The target is a sporulation and cell division protein of the SsgA family from Pseudonocardiaceae; the sequence used may be one domain of it.

Target sequence: MAANTVRQERFIDLLSERAPVLSRWSYSPDEPYSITVEFQTSPDDWITWVFARDLLLAGLQAPAGVGDVRFVPFEDEGDRLLLFQVESDQGRASWFLNRDDAEEFATMTLDAVPVGAESEHFDMDALIAGLTDV

The site combines an exposed strand around the target's Thr48 to Ala52, the neighboring Asp54 and Val66, and a largely hydrophobic helix carrying Met124, Leu127, Ile128 and Leu131. The binder is a 70-residue miniprotein.

Starting binder: MKEELKEALEKLKDYFENNFGFDNLEPEAEVDEDGNIEIYFYEDKDDPPVVYISIKKGKPPKIRFGRRKR

Predicted starting complex, target first:
Amino acid sequence: MAANTVRQERFIDLLSERAPVLSRWSYSPDEPYSITVEFQTSPDDWITWVFARDLLLAGLQAPAGVGDVRFVPFEDEGDRLLLFQVESDQGRASWFLNRDDAEEFATMTLDAVPVGAESEHFDMDALIAGLTDV
Amino acid sequence: MKEELKEALEKLKDYFENNFGFDNLEPEAEVDEDGNIEIYFYEDKDDPPVVYISIKKGKPPKIRFGRRKR
């Protein structure tokens, strides 16, 4: 396969006490440290959130959050779930999603760009390389 | 090393502001005795940080952030 810059996409239902919201999860090897989640608030309006892939990977194992985004894995009556919490100056929102779906998406991203291989696709290490020189 | 840290923090600030729409990020960096570095970026010092970066010798950097895009 040629050098892979192909965007990886998965649709996942975001669940709450209200009607489910369809979300589009995407990952590009050209931005290997981030995941984008898009979902609709109306037929013509989409909200987009971006967060570190490492945040999702950590959140699948144990509660993890930074700033406005937090993931918490849990189980409810045998269902494996993942809490997705966001906060903005407009307020706080929470959804649940199937943790298997989130794990499958995470695996897709890792198949495309393994942990530790991100620098082959984006020069973040060059930005911070001088900081690791002892 | 201190000047190198300032330069790196400014480059990282520009990267996150330009690519993810963060506003007026204020960095804080902690360097331990082993040379490990933890970087926090704040949009408001009274709120939790919005970007976290952990740099440990011999390991890939860990980068965590989350942001609503327009």

All structures and binding effects here are computed, not measured. Every substitution is in the binder, and each candidate is compared with its parent, the best design so far.

## Candidate 1: positions 20 and 69

What happens with leucine in place of Phe20, in the first helix, and arginine in place of Lys69, near the C-terminus?

Result: Predicted binding is about the same, and the parent stays. Arginine keeps lysine's packing on the target's Thr48 and Val50 and its backbone hydrogen bond with Thr48. Leucine only grazes Val50, where phenylalanine packs against it.

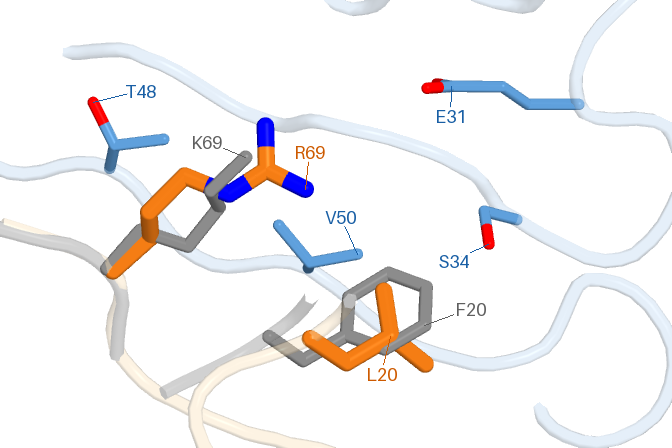
Arginine in place of Lys69 and leucine in place of Phe20 near the target's Thr48 and Val50, with old side chains gray, new ones orange and target residues blue. The close-ups each come from a single predicted structure, whose polar contacts are dashed; a bond that most other predictions lack is treated as absent in the text.

## Candidate 2: position 20

What does leucine in place of Phe20 do alone?

Result: Again there is no clear predicted change, so it is not kept. Contact with the target's Val50 fades, while the binder's Gly66 gains a backbone hydrogen bond with the target's Asp68. The ring seems dispensable.

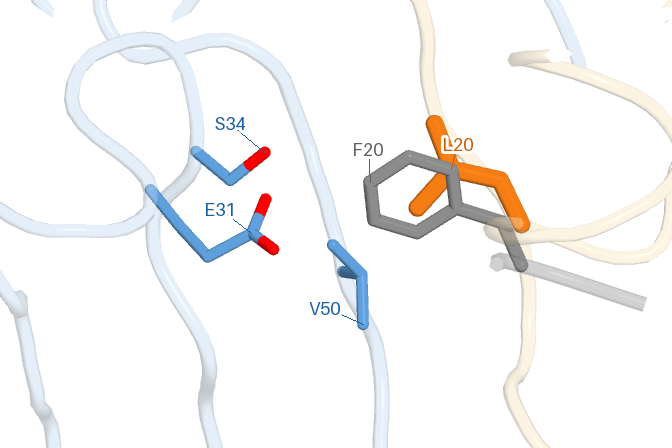
Leucine in place of Phe20, with the target's Glu31, Ser34 and Val50.

## Candidate 3: position 57

How does the binder fare with asparagine in place of Lys57, in a loop?

Result: The prediction holds level, and the parent remains. Lysine merely brushes the target's Val134 and asparagine makes no lasting contact, suggesting a peripheral position.

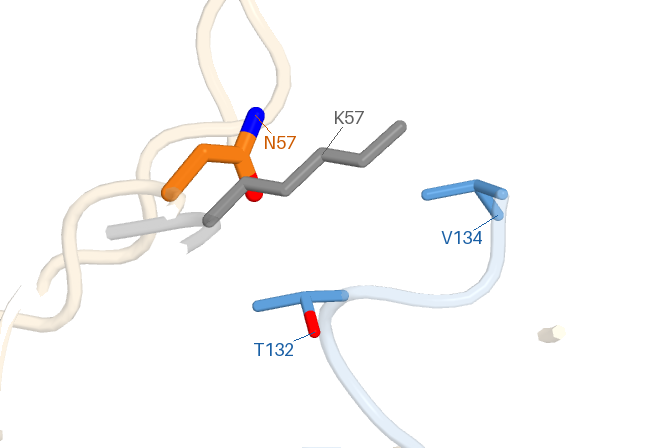
Asparagine in place of Lys57, with the target's Thr132 and Val134.

## Candidate 4: positions 37 and 65

What follows from valine in place of both Ile37, in the second strand, and Phe65, in the fourth?

Result: A large predicted loss rules the pair out. In the parent, Ile37 rests on the target's Leu131, and Phe65 on its Ser34, Val50, Phe51 and Ala52. The candidate has no reliable modelled position on the target. Both substitutions remove hydrophobic bulk, but their effects cannot be separated.

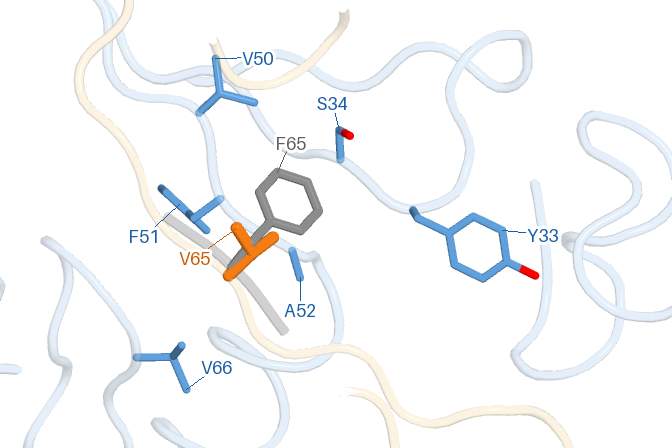
Valine in place of Phe65, with target residues including Ser34, Phe51 and Ala52.

## Candidate 5: position 68

Does valine in place of Arg68, in the fourth strand, make a difference?

Result: Predicted binding scarcely moves, and arginine stays. Either side chain lies against the target's Trp49, so nonpolar contact may be enough here. The target's Asp68 gains a backbone hydrogen bond with the binder's Gly66 and a salt bridge with its Arg67, without evident benefit.

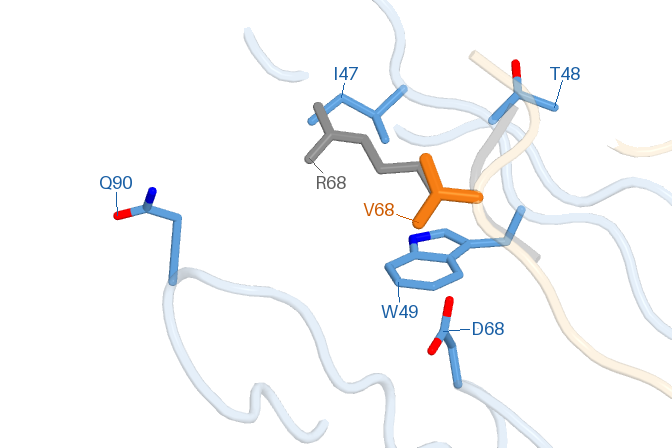
Valine in place of Arg68, with target residues including Trp49 and Asp68.

## Candidate 6: position 12

What comes of phenylalanine in place of Leu12, in the first helix?

Result: Neither a gain nor a loss is predicted, leaving the parent in place. Leucine meets the target's Leu127 and Ile128; the ring meets Phe122, Met124 and Leu127. The binder's Tyr15 loses Met124 as its Pro61 gains it, so the packing appears rearranged rather than improved.

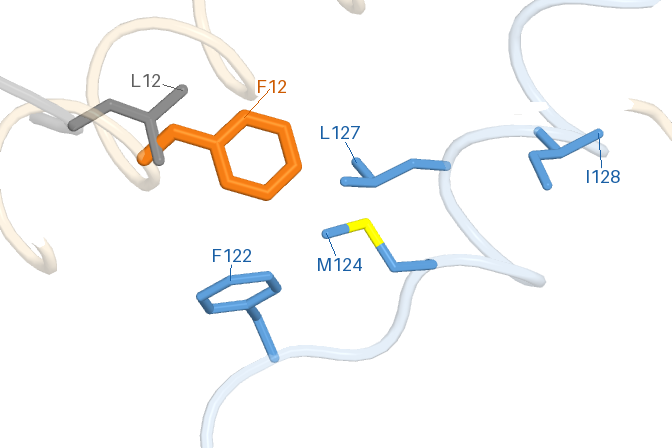
Phenylalanine in place of Leu12, with the target's Phe122, Met124, Leu127 and Ile128.

## Candidate 7: positions 15 and 69

What about valine in place of Tyr15, in the first helix, together with tryptophan in place of Lys69?

Result: The pair brings a predicted loss and is dropped. The parent's Tyr15 covers the target's Phe122 and Met124, while its Lys69 lies along Thr48 and Val50. The candidate's placement is too uncertain to read contacts from. Lost aromatic packing, awkward new bulk or both could be responsible.

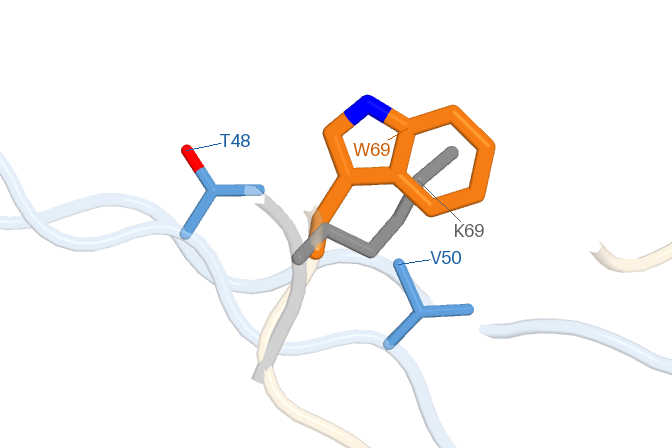
Tryptophan in place of Lys69, with the target's Thr48 and Val50.

## Candidate 8: position 64

What is the effect of phenylalanine in place of Arg64, in the fourth strand?

Result: This is a predicted gain, and the candidate becomes the parent. Arginine packs on the target's Asp54 and Val66 and forms a salt bridge with Asp54. Phenylalanine gives up the bridge but keeps the packing and reaches Leu55, while the backbone of the binder's Ile63 gains a hydrogen bond to Asp54. Covering nonpolar surface, with the aspartate still partnered, plausibly outweighs the charge pair.

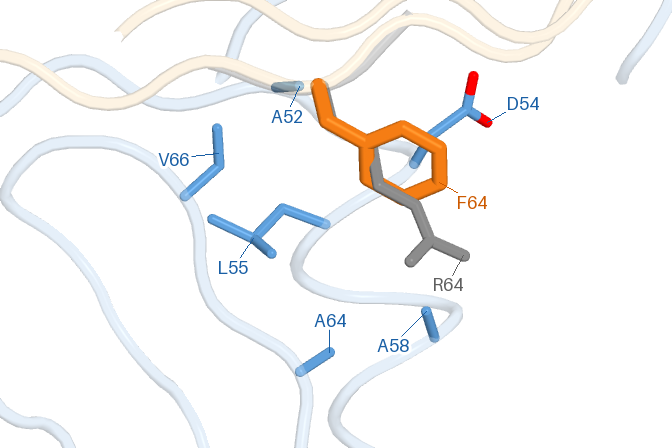
Phenylalanine in place of Arg64, with target residues including Asp54, Leu55 and Val66.

## Candidate 9: positions 45 and 62

What happens with glycine in place of Lys45, in a loop, and leucine in place of Lys62, in the fourth strand?

Result: Together they give a predicted gain, and both pass into the new parent. Position 45 has no persistent target contact either way. Leu62 settles against the target's Asp54, which lysine only skims. Nearby, the binder's Phe64 reaches the target's Ala58, although other contacts lapse, including that of the binder's Phe65 with Val50. Closer packing may help, but neither substitution is tested alone.

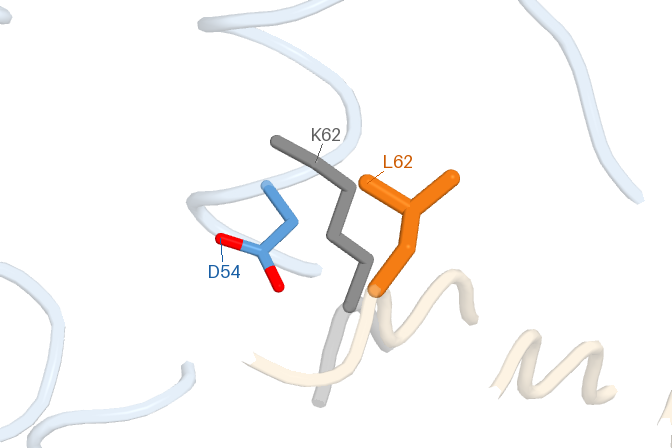
Leucine in place of Lys62, beside the target's Asp54.

## Candidate 10: position 61

What does valine in place of Pro61, just before the fourth strand, do?

Result: The predicted loss is large, so proline stays. It sits against the target's Ile128, whereas the valine candidate finds no dependable binding arrangement. Since valine is also nonpolar, the likely difference is proline's ring, which restricts the backbone and may hold the loop in shape.

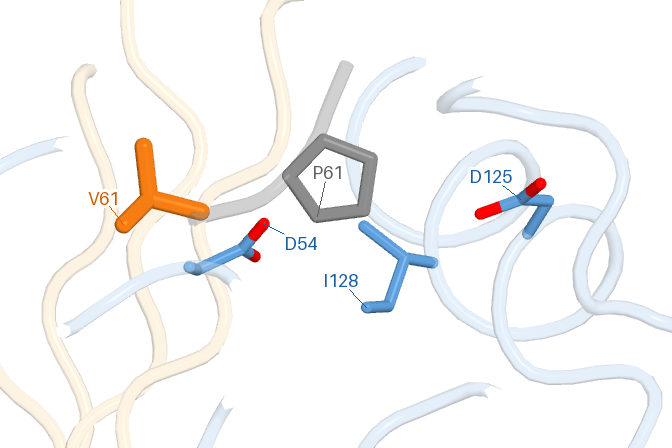
Valine in place of Pro61, laid onto the parent's pose, with the target's Asp54, Asp125 and Ile128.

## Candidate 11: position 12

How does valine in place of Leu12 compare?

Result: It is roughly neutral in the prediction and is not adopted. In this parent leucine touches the target's Phe122, Met124 and Leu127; valine keeps only Leu127. Considering the phenylalanine candidate too, this position seems to accept a range of hydrophobic sizes.

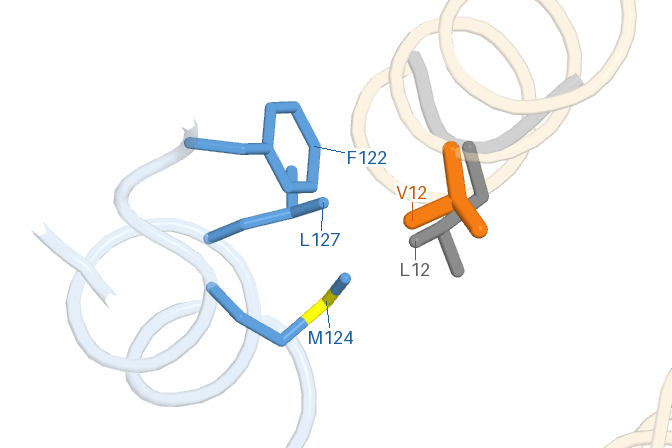
Valine in place of Leu12, with the target's Phe122, Met124 and Leu127.

## Candidate 12: position 64

What follows from leucine in place of Phe64?

Result: A loss is predicted, and phenylalanine remains. Leucine retains the target's Asp54, Leu55 and Val66 but misses Ala58 and Ala64, and the binder's Phe65 loses the target's Tyr33. The broad ring probably covers this patch better than either leucine or arginine.

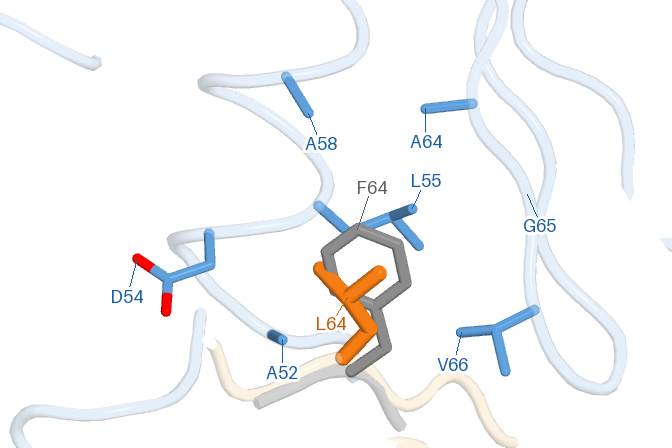
Leucine in place of Phe64, with target residues including Leu55, Ala58, Ala64 and Val66.

## Candidate 13: position 37

Does leucine in place of Ile37 matter?

Result: Predicted binding is essentially unchanged, so the parent stands. Both isomers pack on the target's Leu131, which seems indifferent to where they branch.

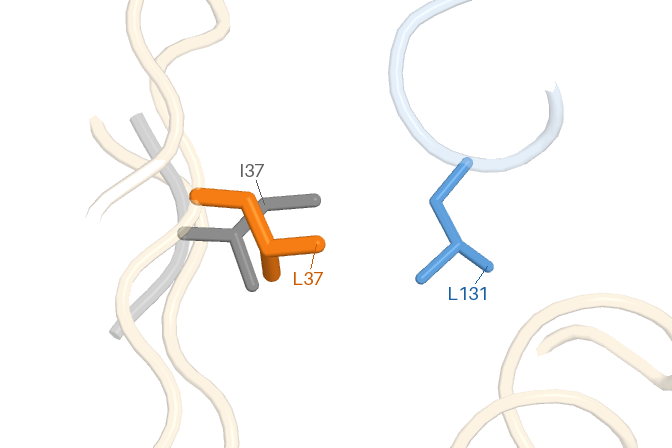
Leucine in place of Ile37, beside the target's Leu131.

## Candidate 14: position 66

What comes of valine in place of Gly66, in the fourth strand?

Result: It produces a predicted loss and is set aside. Glycine lightly touches the target's Val50, Phe51, Val66 and Val69; valine packs on Trp49, Phe51, Val66 and Val69. The added contact does not explain the loss. Valine may crowd a tight spot or restrict a backbone that needs glycine's freedom.

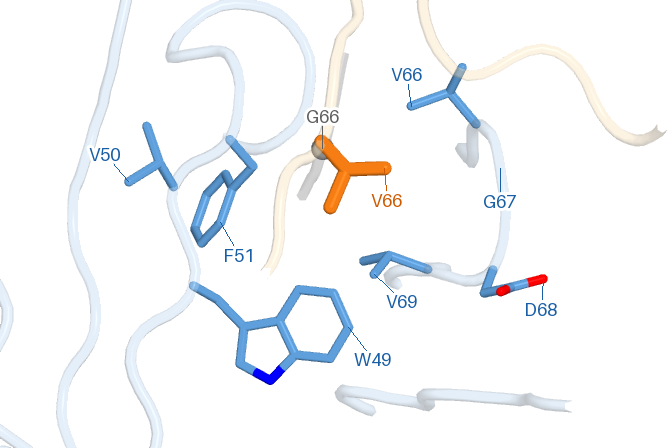
Valine in place of Gly66, with target residues including Trp49, Phe51, Val66 and Val69.

## Candidate 15: position 65

What is the effect of asparagine in place of Phe65?

Result: The candidate is discarded after a large predicted loss. The backbone hydrogen bond with the target's Ala52 survives, but packing on Tyr33, Ser34, Phe51 and Ala52 disappears. Strand pairing apparently cannot make up for the missing ring. This fits the earlier loss involving valine here, without proving its cause.

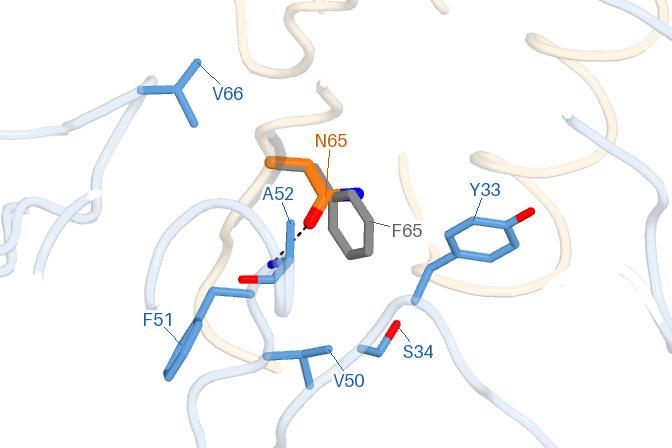
Asparagine in place of Phe65, with target residues including Tyr33, Ser34, Phe51 and Ala52.

## Candidate 16: position 8

How does the binder fare with valine in place of Ala8, in the first helix?

Result: A gain is predicted, and valine is kept. Both residues touch the target's Leu127 and Leu131, but valine's extra methyl groups may fill the space more snugly. The binder's Met1 also gains contact with Leu131, and its Pro61 with the target's Asp125.

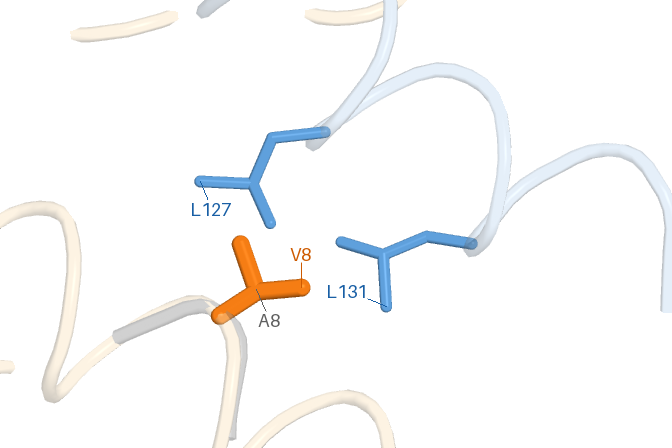
Valine in place of Ala8, with the target's Leu127 and Leu131.

## What this target wants

Candidate 16 is the best design overall, a large predicted gain over the start. It carries Val8, Gly45, Leu62 and Phe64.

Final binder: MKEELKEVLEKLKDYFENNFGFDNLEPEAEVDEDGNIEIYFYEDGDDPPVVYISIKKGKPPLIFFGRRKR

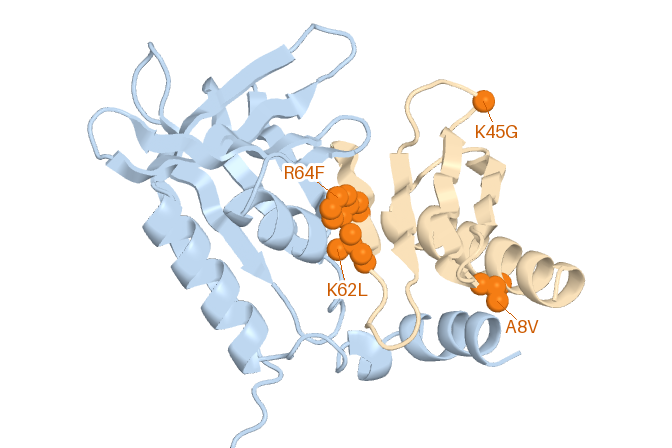
The final complex, with the target pale blue, the binder pale orange and side chains that differ from the start as orange spheres.

The predictions favor a binder strand that pairs through its backbone with the target's Thr48, Val50 and Ala52 and carries aromatic rings at positions 64 and 65. Phe64 covers the patch around the target's Leu55, Ala58 and Val66, and Phe65 the patch around Tyr33 and Phe51. Packing and a backbone hydrogen bond appear to serve the target's Asp54 well without a salt bridge.

Against the target's helix, they favor nonpolar side chains: valine over alanine at binder position 8, proline at 61, and isoleucine or leucine at 37. Binder positions 12, 20, 57 and 68 tolerate the changes tried, while evidence for keeping Tyr15 comes only from a paired substitution.

The modelled results argue against a smaller side chain at 64, a small polar one at 65, and valine in place of either Pro61 or Gly66.